# Nanobody design against a Streptomycetaceae HMA2 domain-containing protein

Target: MPSLLAAAAGYRSVDLDVRPRSVIPGRQRWDVKLVVGRPQAAEVLAALLRRLPGITEAQASPITGGVLVRHDARVRAADVGGLVRKAVTAMVEG

Starting nanobody, numbered sequentially: EVQLVESGGGQVETGGSLRLSCQASGSLSPGVDLAWFRQRPGKEREFVATIFGRNGSITYGSSVKGRFTISRDNAKSTVYLQMNSLKPEDTAVYYCYADSDDNDSWGQGTQVTVSS

Structure prediction before any mutation:
């Protein structure tokens, strides 16, 4: 649904990209271009991530677009990217 | 922004040892996460070892556990990787990495070549 809503609103696919920057066990940094220059969006994204079970810390920089995620064993490392993408989707749909 | 410079790479025979050093240009606060990554030929950059700033805990990649040791010297703003029992598959460019929550930095890399 985010792709349909994003297209109708004129978002480009590159603005919705979520890409890994560094992946360490229990700690990952992801690039999220959507929050660059948007401090309120960065705060909303971080807040959405912090509410997820197993996410122990989340921060988002509106300067770099970097999103730092710390997690415990309840979250598999391979699933973090999907969780970040879901949070971005929820932010643009809500 | 912290600049990171690696040193200590080189060529070594299988079973040998090398010690990599990574010097930070500025002071490394105790809360900074430090890590080593490597990029083997034709592969993506992969995690090797980390020492977390907030609690000092250390984690290794499964392929190096028991053979490599990460450590830090805060007084010298330096992180080390002691590599023992080296194998040809450890041949890679090794990168130092620092993350302070607000931003991160990568070093330029140092080549390690393990000959059979």
């Amino acid at each position: 649904m985010p792709s349909l809503l994003a297209a109708a609103a004129g978002y480009r696919s590159v603005d919705l990209d979520v890409r890994p920057r560094s992946v360490i066990p229990g700690r990952q940094r992801w690039d999220v271009k959507l929050v660059v220059g948007r401090p309120q969006a960065a705060e909303v994204l971080a807040a959405l991530l912090r509410r997820l079970p197993g996410i122990t810390e989340a921060q988002a920089s509106p300067i770099t677009g970097g999103v730092l995620v710390r997690h415990d064993a309840r979250v598999r490392a391979a699933d973090v990217g999907g969780l970040v993408r879901k949070a971005v989707t929820a932010m643009v749909e809500g | 922004e912290v600049q990171l410079v690696e040193s200590g790479g080189g060529q070594v025979e299988t079973g040998g040892s090398l010690r990599l050093s990574c010097q930070a240009s500025g002071s490394l606060s105790p809360g900074v996460d430090l890590a080593w990554f490597r990029q083997r030929p034709g592969k993506e950059r992969e995690f090797v070892a980390t020492i977390f700033g907030r609690n000092g805990s250390i984690t290794y990649g499964s392929s190096v556990k028991g053979r490599f040791t990460i450590s830090r010297d805060n007084a010298k703003s330096t992180v080390y990787l002691q590599m023992n029992s080296l194998k040809p598959e450890d041949t890679a460019v090794y990168y130092c990495y620092a993350d302070s929550d607000d931003n991160d930095s990568w070093g330029q890399g140092t080549q390690v070549t393990v000959s059979s």

Nothing here was measured: all structures and effects on binding are model predictions.

## Round 1

Does Arg54→Ser + Tyr97→Trp + Asp102→Thr favour or disfavour predicted binding?

Result: It disfavours binding in the model, so the starting design remains the parent sequence. In CDR2, Arg54 formed a salt bridge with target Glu57. In CDR3, Tyr97 hydrogen-bonded to target Ser22 and rested against Ile24, while Asp102 only grazed the target. The variant cannot be placed reliably, leaving the cause open.

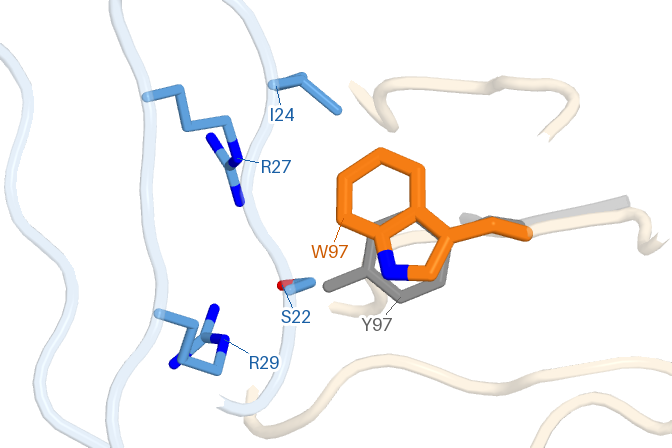
Tyr97→Trp, old side chain gray and new orange, with target Ser22, Ile24, Arg27 and Arg29 in blue. Here and below, any dashes link polar atoms that lie close in one sampled model; the discussion ignores those that don't recur across predictions.

## Round 2

Does Asp33→Trp + Tyr97→Met + Asp101→Glu reduce the binder's predicted hold?

Result: Yes, the modelled hold is greatly reduced. Asp33 in CDR1 paired with target Arg27 and Arg70, and Asp101 in CDR3 with Arg70. No dependable pose emerges, but methionine lacks Tyr97's ring and hydroxyl, which may contribute.

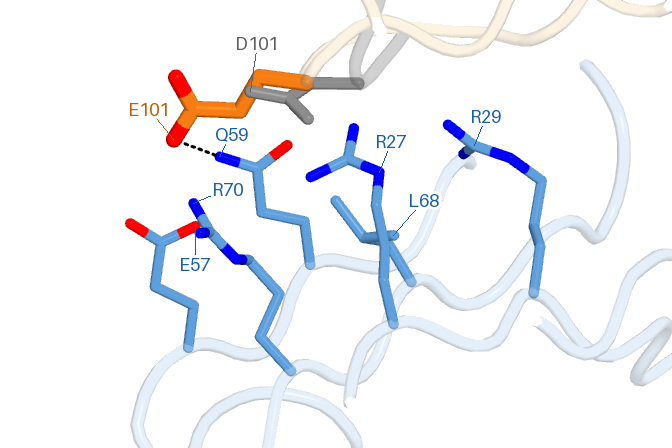
Asp101→Glu with target Arg29, Glu57, Gln59 and Arg70.

## Round 3

Determine whether predicted binding rises after Thr50→Val + Tyr97→Arg.

Result: No, it is predicted to fall steeply. Thr50 in CDR2 and Tyr97 both lay against target Ile24. The new arrangement is uncertain, though arginine plausibly suits this already arginine-rich surface poorly.

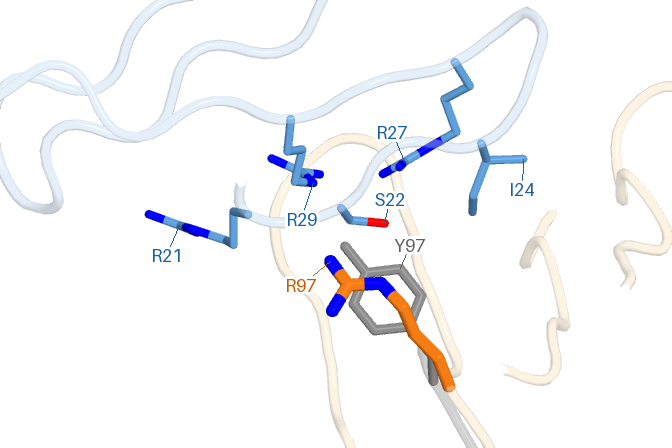
Tyr97→Arg with target Ser22, Ile24, Arg27 and Arg29.

## Round 4

True or false: with Asp33→Tyr + Phe52→Asp + Asp101→Gly, predicted binding drops below the parent sequence's.

Result: False; predicted binding improves, and this becomes the parent sequence. Tyr33 trades salt bridges for packing against target Ile24 and Arg27. In CDR2, position 52 leaves Ile24 and pairs with target Arg70. Gly101 keeps the backbone hydrogen bond to target Arg29, adds another to Gln59, and removes a negative charge near Glu57.

Binder Trp106 also reaches target Arg21, while binder Phe47 leaves Ile24. Better-placed charge may explain the gain, but no mutation is isolated.

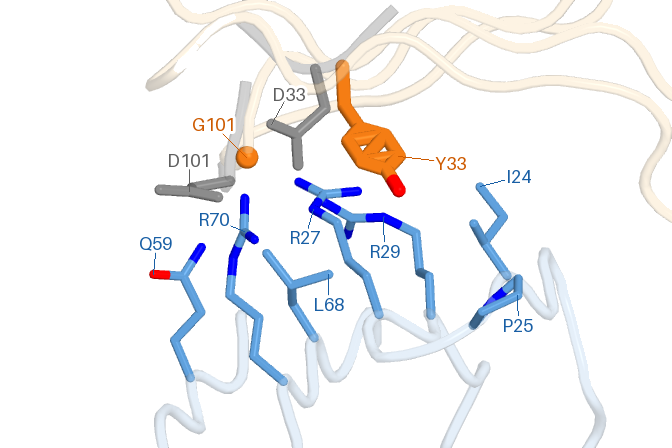
Asp101→Gly + Asp33→Tyr with target Ile24, Arg27, Arg29 and Gln59.

## Round 5

Does predicted binding get worse or better with Asp52→Phe + Asp104→Val?

Result: Much worse, most likely. Asp52 paired with target Arg70, and Asp104 in CDR3 with Arg21 and Arg29. The model finds no convincing pose, perhaps because hydrophobic replacements cannot balance those charges.

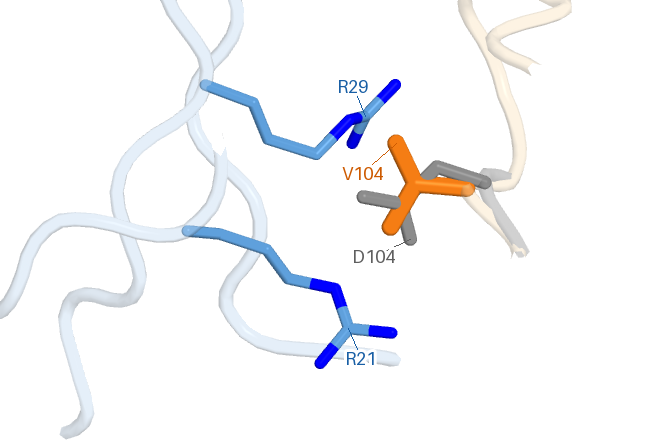
Asp104→Val overlaid on the parent pose, with target Arg21 and Arg29.

## Round 6

Is modelled binding worse or better with Tyr97→Thr + Asp99→Gln + Asp104→Asn?

Result: Far worse, by prediction, with no reliable placement. Asp99 in CDR3 bridged target Arg27 and Arg29. Amides at 99 and 104 can hydrogen-bond but cannot form salt bridges, and threonine may fall short of Tyr97's partner, target Ser22.

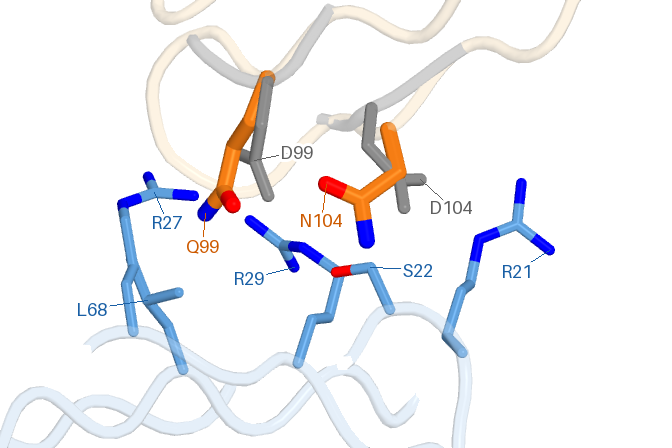
Asp99→Gln + Asp104→Asn overlaid on the parent pose, with target Arg21, Arg27 and Arg29.

## Round 7

Does Tyr33→Leu + Asp102→Val favour or disfavour predicted binding?

Result: It favours binding in the model, and both mutations enter the parent sequence. Leu33 keeps tyrosine's contacts with target Ile24 and Arg27, while Val102 only brushes Arg29. Binder Phe47 regains Ile24, although Gly101 loses its bond to target Gln59. The smaller leucine may fit better around Ile24, but either mutation could be responsible.

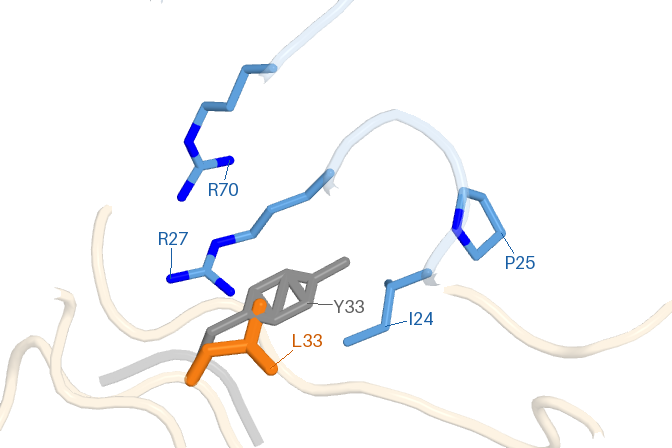
Tyr33→Leu with target Ile24, Pro25, Arg27 and Arg70.

## Round 8

Does Arg54→Lys + Asn55→Ser + Gly101→Leu reduce the binder's predicted hold?

Result: No, the modelled hold is about the same, and the parent sequence stays. Lys54 loses arginine's contacts with target Glu57 and Arg70, and neighbouring position 55 makes no lasting contact either way. Leu101 keeps the backbone bond to target Arg29 and leans on Gln59. Binder Ser100 and Val102 add backbone bonds to Arg29, while Tyr97 leaves target Ile24. Gains and losses may cancel.

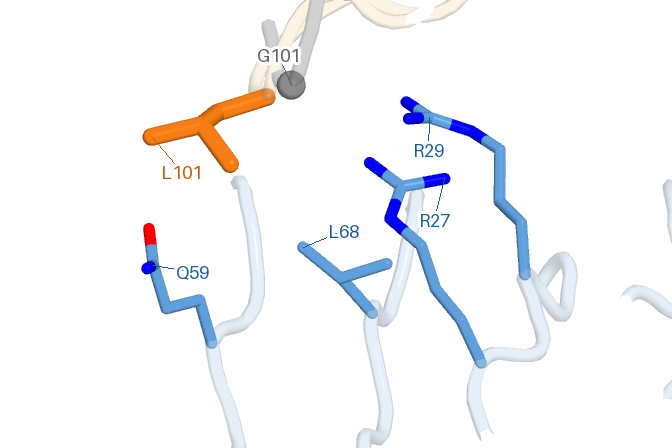
Gly101→Leu with target Arg27, Arg29, Gln59 and Leu68.

## Round 9

Determine whether predicted binding rises after Tyr97→Gln + Asn103→Asp + Asp104→Tyr.

Result: No, it is predicted to fall sharply, and the pose is unresolved. Asn103 in CDR3 only skimmed target Arg29. An acid there apparently cannot offset losing both Tyr97's ring and Asp104's charge.

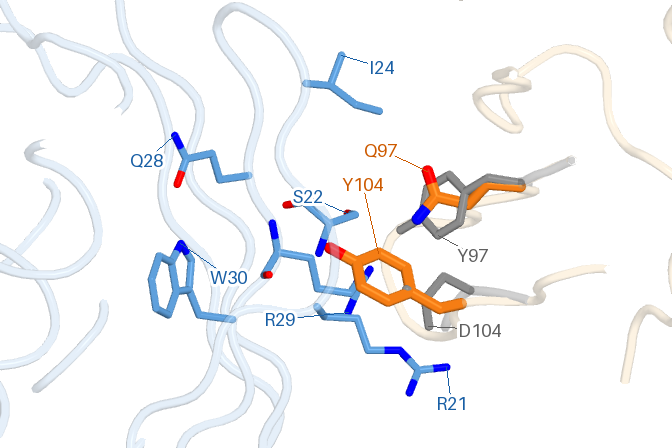
Asp104→Tyr + Tyr97→Gln overlaid on the parent pose, with target Arg21, Ser22, Ile24 and Arg29.

## Round 10

True or false: with Asp99→Thr + Val102→Leu + Asp104→Phe, predicted binding drops below the parent sequence's.

Result: True, predicted binding is far weaker, with no trustworthy pose. Val102 was peripheral, so the likelier cause is removing the acids that paired with target Arg21, Arg27 and Arg29.

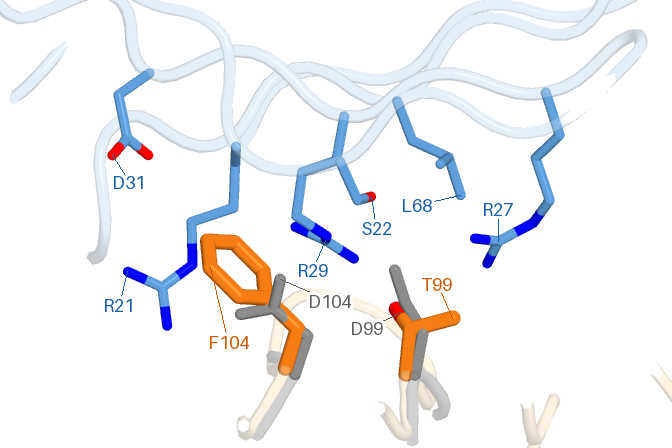
Asp104→Phe + Asp99→Thr overlaid on the parent pose, with target Arg21, Arg27 and Arg29.

## Round 11

Does predicted binding get worse or better with Thr50→Leu + Arg54→Tyr?

Result: Much worse, most likely, and the binder's position is unclear. Tyrosine cannot form Arg54's salt bridge to target Glu57, but round 8 tolerated that loss. Extra bulk at 50, beside target Ile24, may also matter.

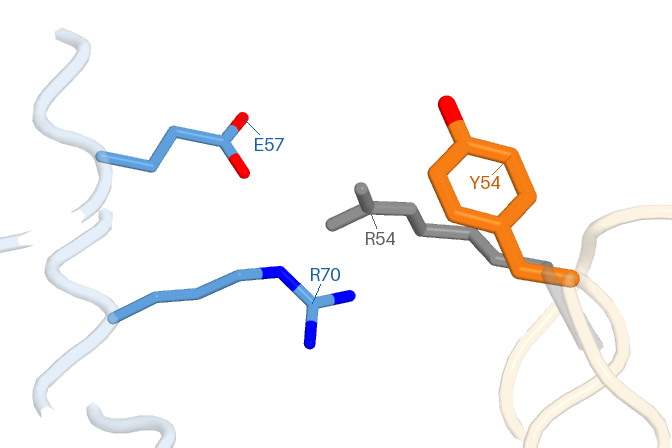
Arg54→Tyr with target Glu57 and Arg70.

## Round 12

Is modelled binding worse or better with Asp52→Asn + Tyr97→Glu + Asn103→Val?

Result: Far worse, by prediction. Asn52 loses the salt bridge to target Arg70, and binder Arg54 disengages too. Val103 stays peripheral. Glu97 still bonds to target Ser22 and gains a salt bridge to Arg27, but no longer lies against Ser22 or Ile24. The new charge pair seemingly cannot repay these losses.

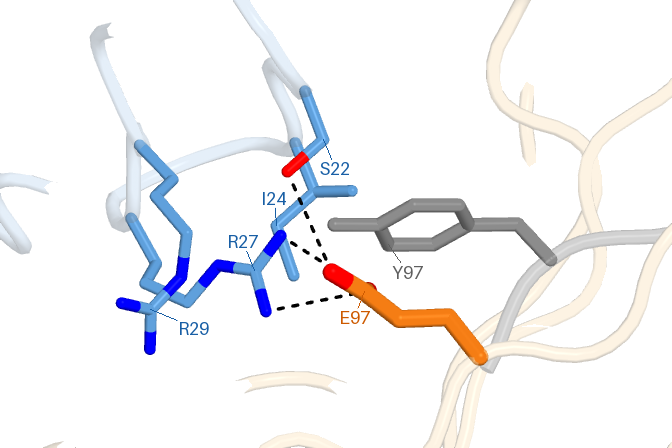
Tyr97→Glu with target Ser22, Ile24, Arg27 and Arg29.

## Round 13

Does Gly101→Asp + Asp104→Tyr favour or disfavour predicted binding?

Result: It strongly disfavours binding in the model, which offers no credible pose. Tyrosine removes the charge facing target Arg21 and Arg29, while Asp101 restores an acid that originally sat near target Glu57. Both could contribute.

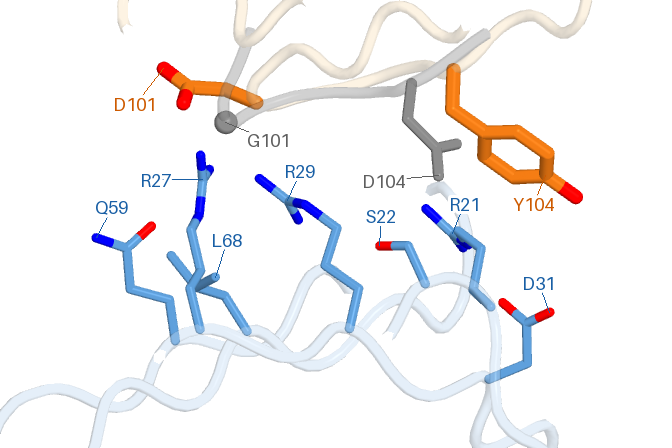
Gly101→Asp + Asp104→Tyr overlaid on the parent pose, with target Arg21, Arg29 and Gln59.

## Round 14

Does Gly101→Glu + Asp104→Glu reduce the binder's predicted hold?

Result: Yes, the modelled hold is much reduced. Glu101 bonds to target Gln59 but loses the backbone bond to Arg29 and approaches the like-charged Glu57. Glu104 keeps target Arg21 but loses Arg29, and binder Trp106 leaves Arg21. Side-chain length at 104 may therefore matter alongside charge.

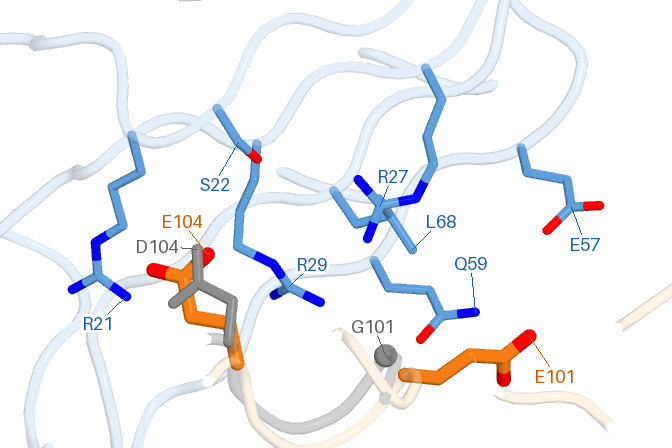
Gly101→Glu + Asp104→Glu with target Arg21, Arg29, Glu57 and Gln59.

## Round 15

Determine whether predicted binding rises after Ala35→Ser + Asp99→Arg.

Result: No, it is predicted to fall a long way, without a settled pose. Ala35, at the end of CDR1, scarcely met target Ile24. The likelier cause is charge reversal at 99, where arginine would repel Asp99's former partners, target Arg27 and Arg29.

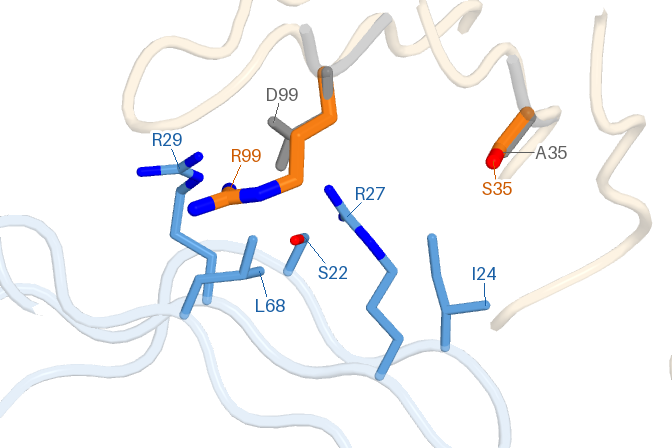
Asp99→Arg + Ala35→Ser overlaid on the parent pose, with target Ile24, Arg27 and Arg29.

## Round 16

True or false: with Thr50→Ser + Gly101→Leu + Asp104→Gly, predicted binding drops below the parent sequence's.

Result: True, predicted binding is far weaker. Ser50, lacking threonine's methyl group, only grazes target Ile24. Gly104 replaces the salt bridges with a backbone bond to target Arg21. Leu101 keeps its bond to target Arg29 and was tolerated in round 8, so suspicion falls on the other mutations.

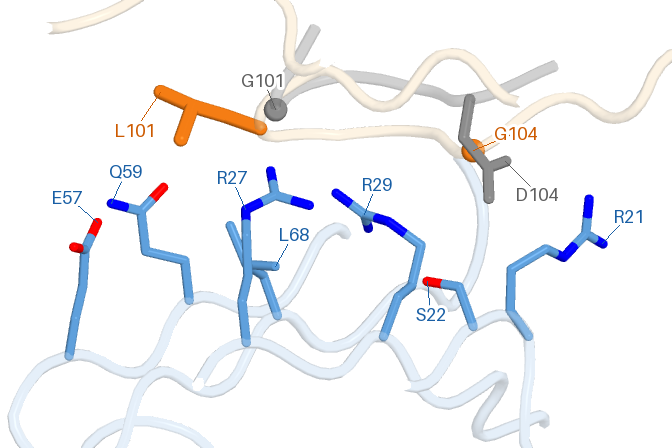
Gly101→Leu + Asp104→Gly with target Arg21, Arg29 and Gln59.

## Round 17

Does predicted binding get worse or better with Thr50→Leu + Asp52→Lys?

Result: Much worse, most likely. Leu50 still meets target Ile24, but Lys52 puts a positive charge beside Arg70, where aspartate formed a salt bridge. Binder Arg54 also loses target Glu57 and Arg70. Repulsion plausibly unsettles this part of CDR2.

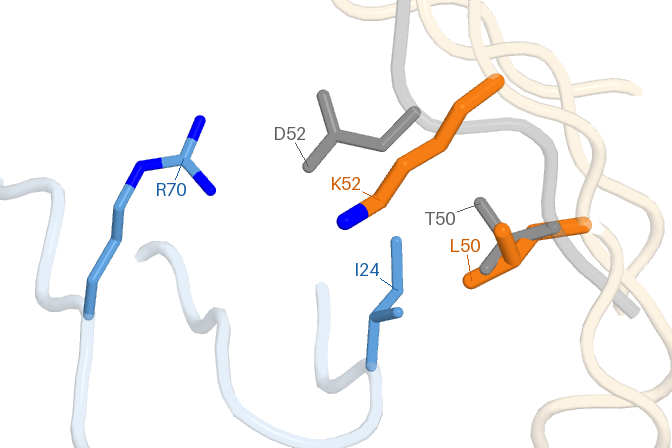
Thr50→Leu + Asp52→Lys with target Ile24 and Arg70.

## Round 18

Is modelled binding worse or better with Asp52→Val + Asp99→Tyr + Gly101→Trp?

Result: Far worse, by prediction, and the binder cannot be confidently positioned. The acids paired with target Arg70, Arg27 and Arg29 disappear, and tryptophan adds bulk where glycine's backbone bonded to Arg29. Their separate effects are unknown.

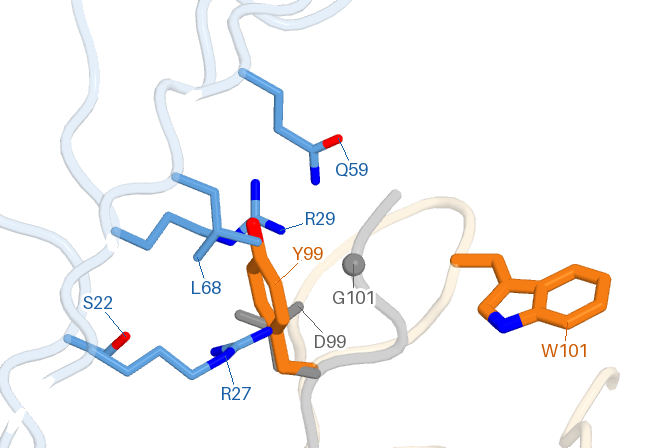
Asp99→Tyr + Gly101→Trp overlaid on the parent pose, with target Arg27, Arg29 and Gln59.

## The final design

The best design comes from round 7 and differs from the start by Asp33→Leu + Phe52→Asp + Asp101→Gly + Asp102→Val. Its predicted binding is far better, with moderate confidence in the interface.

Final sequence: EVQLVESGGGQVETGGSLRLSCQASGSLSPGVLLAWFRQRPGKEREFVATIDGRNGSITYGSSVKGRFTISRDNAKSTVYLQMNSLKPEDTAVYYCYADSGVNDSWGQGTQVTVSS

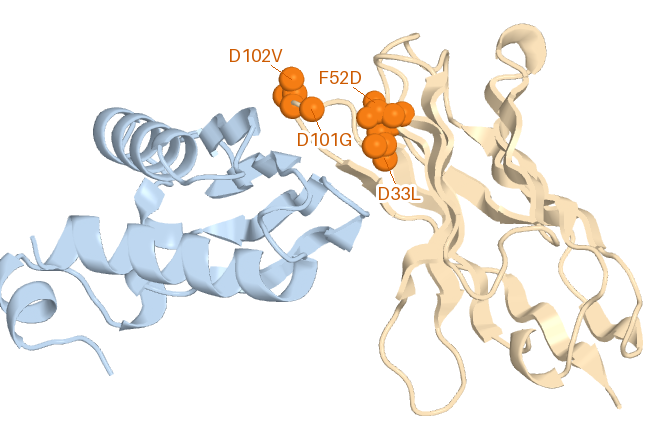
The final complex, target pale blue and binder pale orange, with changed side chains as orange spheres.

## What this target wants

The predictions favour well-placed aspartates on the binder: Asp52 against target Arg70, Asp99 against Arg27 and Arg29, and Asp104 against Arg21 and Arg29. They also favour a snug, largely nonpolar cradle for target Ile24, built from binder Leu33, Phe37, Phe47, Thr50 and Tyr97. Tyr97 also hydrogen-bonds to target Ser22, while binder Thr59 meets Pro25 and Trp106 meets Arg21 and Ser22.

Binder position 101 appears to need its backbone bond to target Arg29, which glycine or leucine can supply. Arg54's salt bridge to target Glu57 seems more negotiable.

The predictions argue against positive charge at binder positions 52, 97 or 99, an acid at 101, and replacing Thr50, Tyr97 or those aspartates, even with glutamate at 104. Every round combined mutations, so these preferences are inferred from patterns across variants.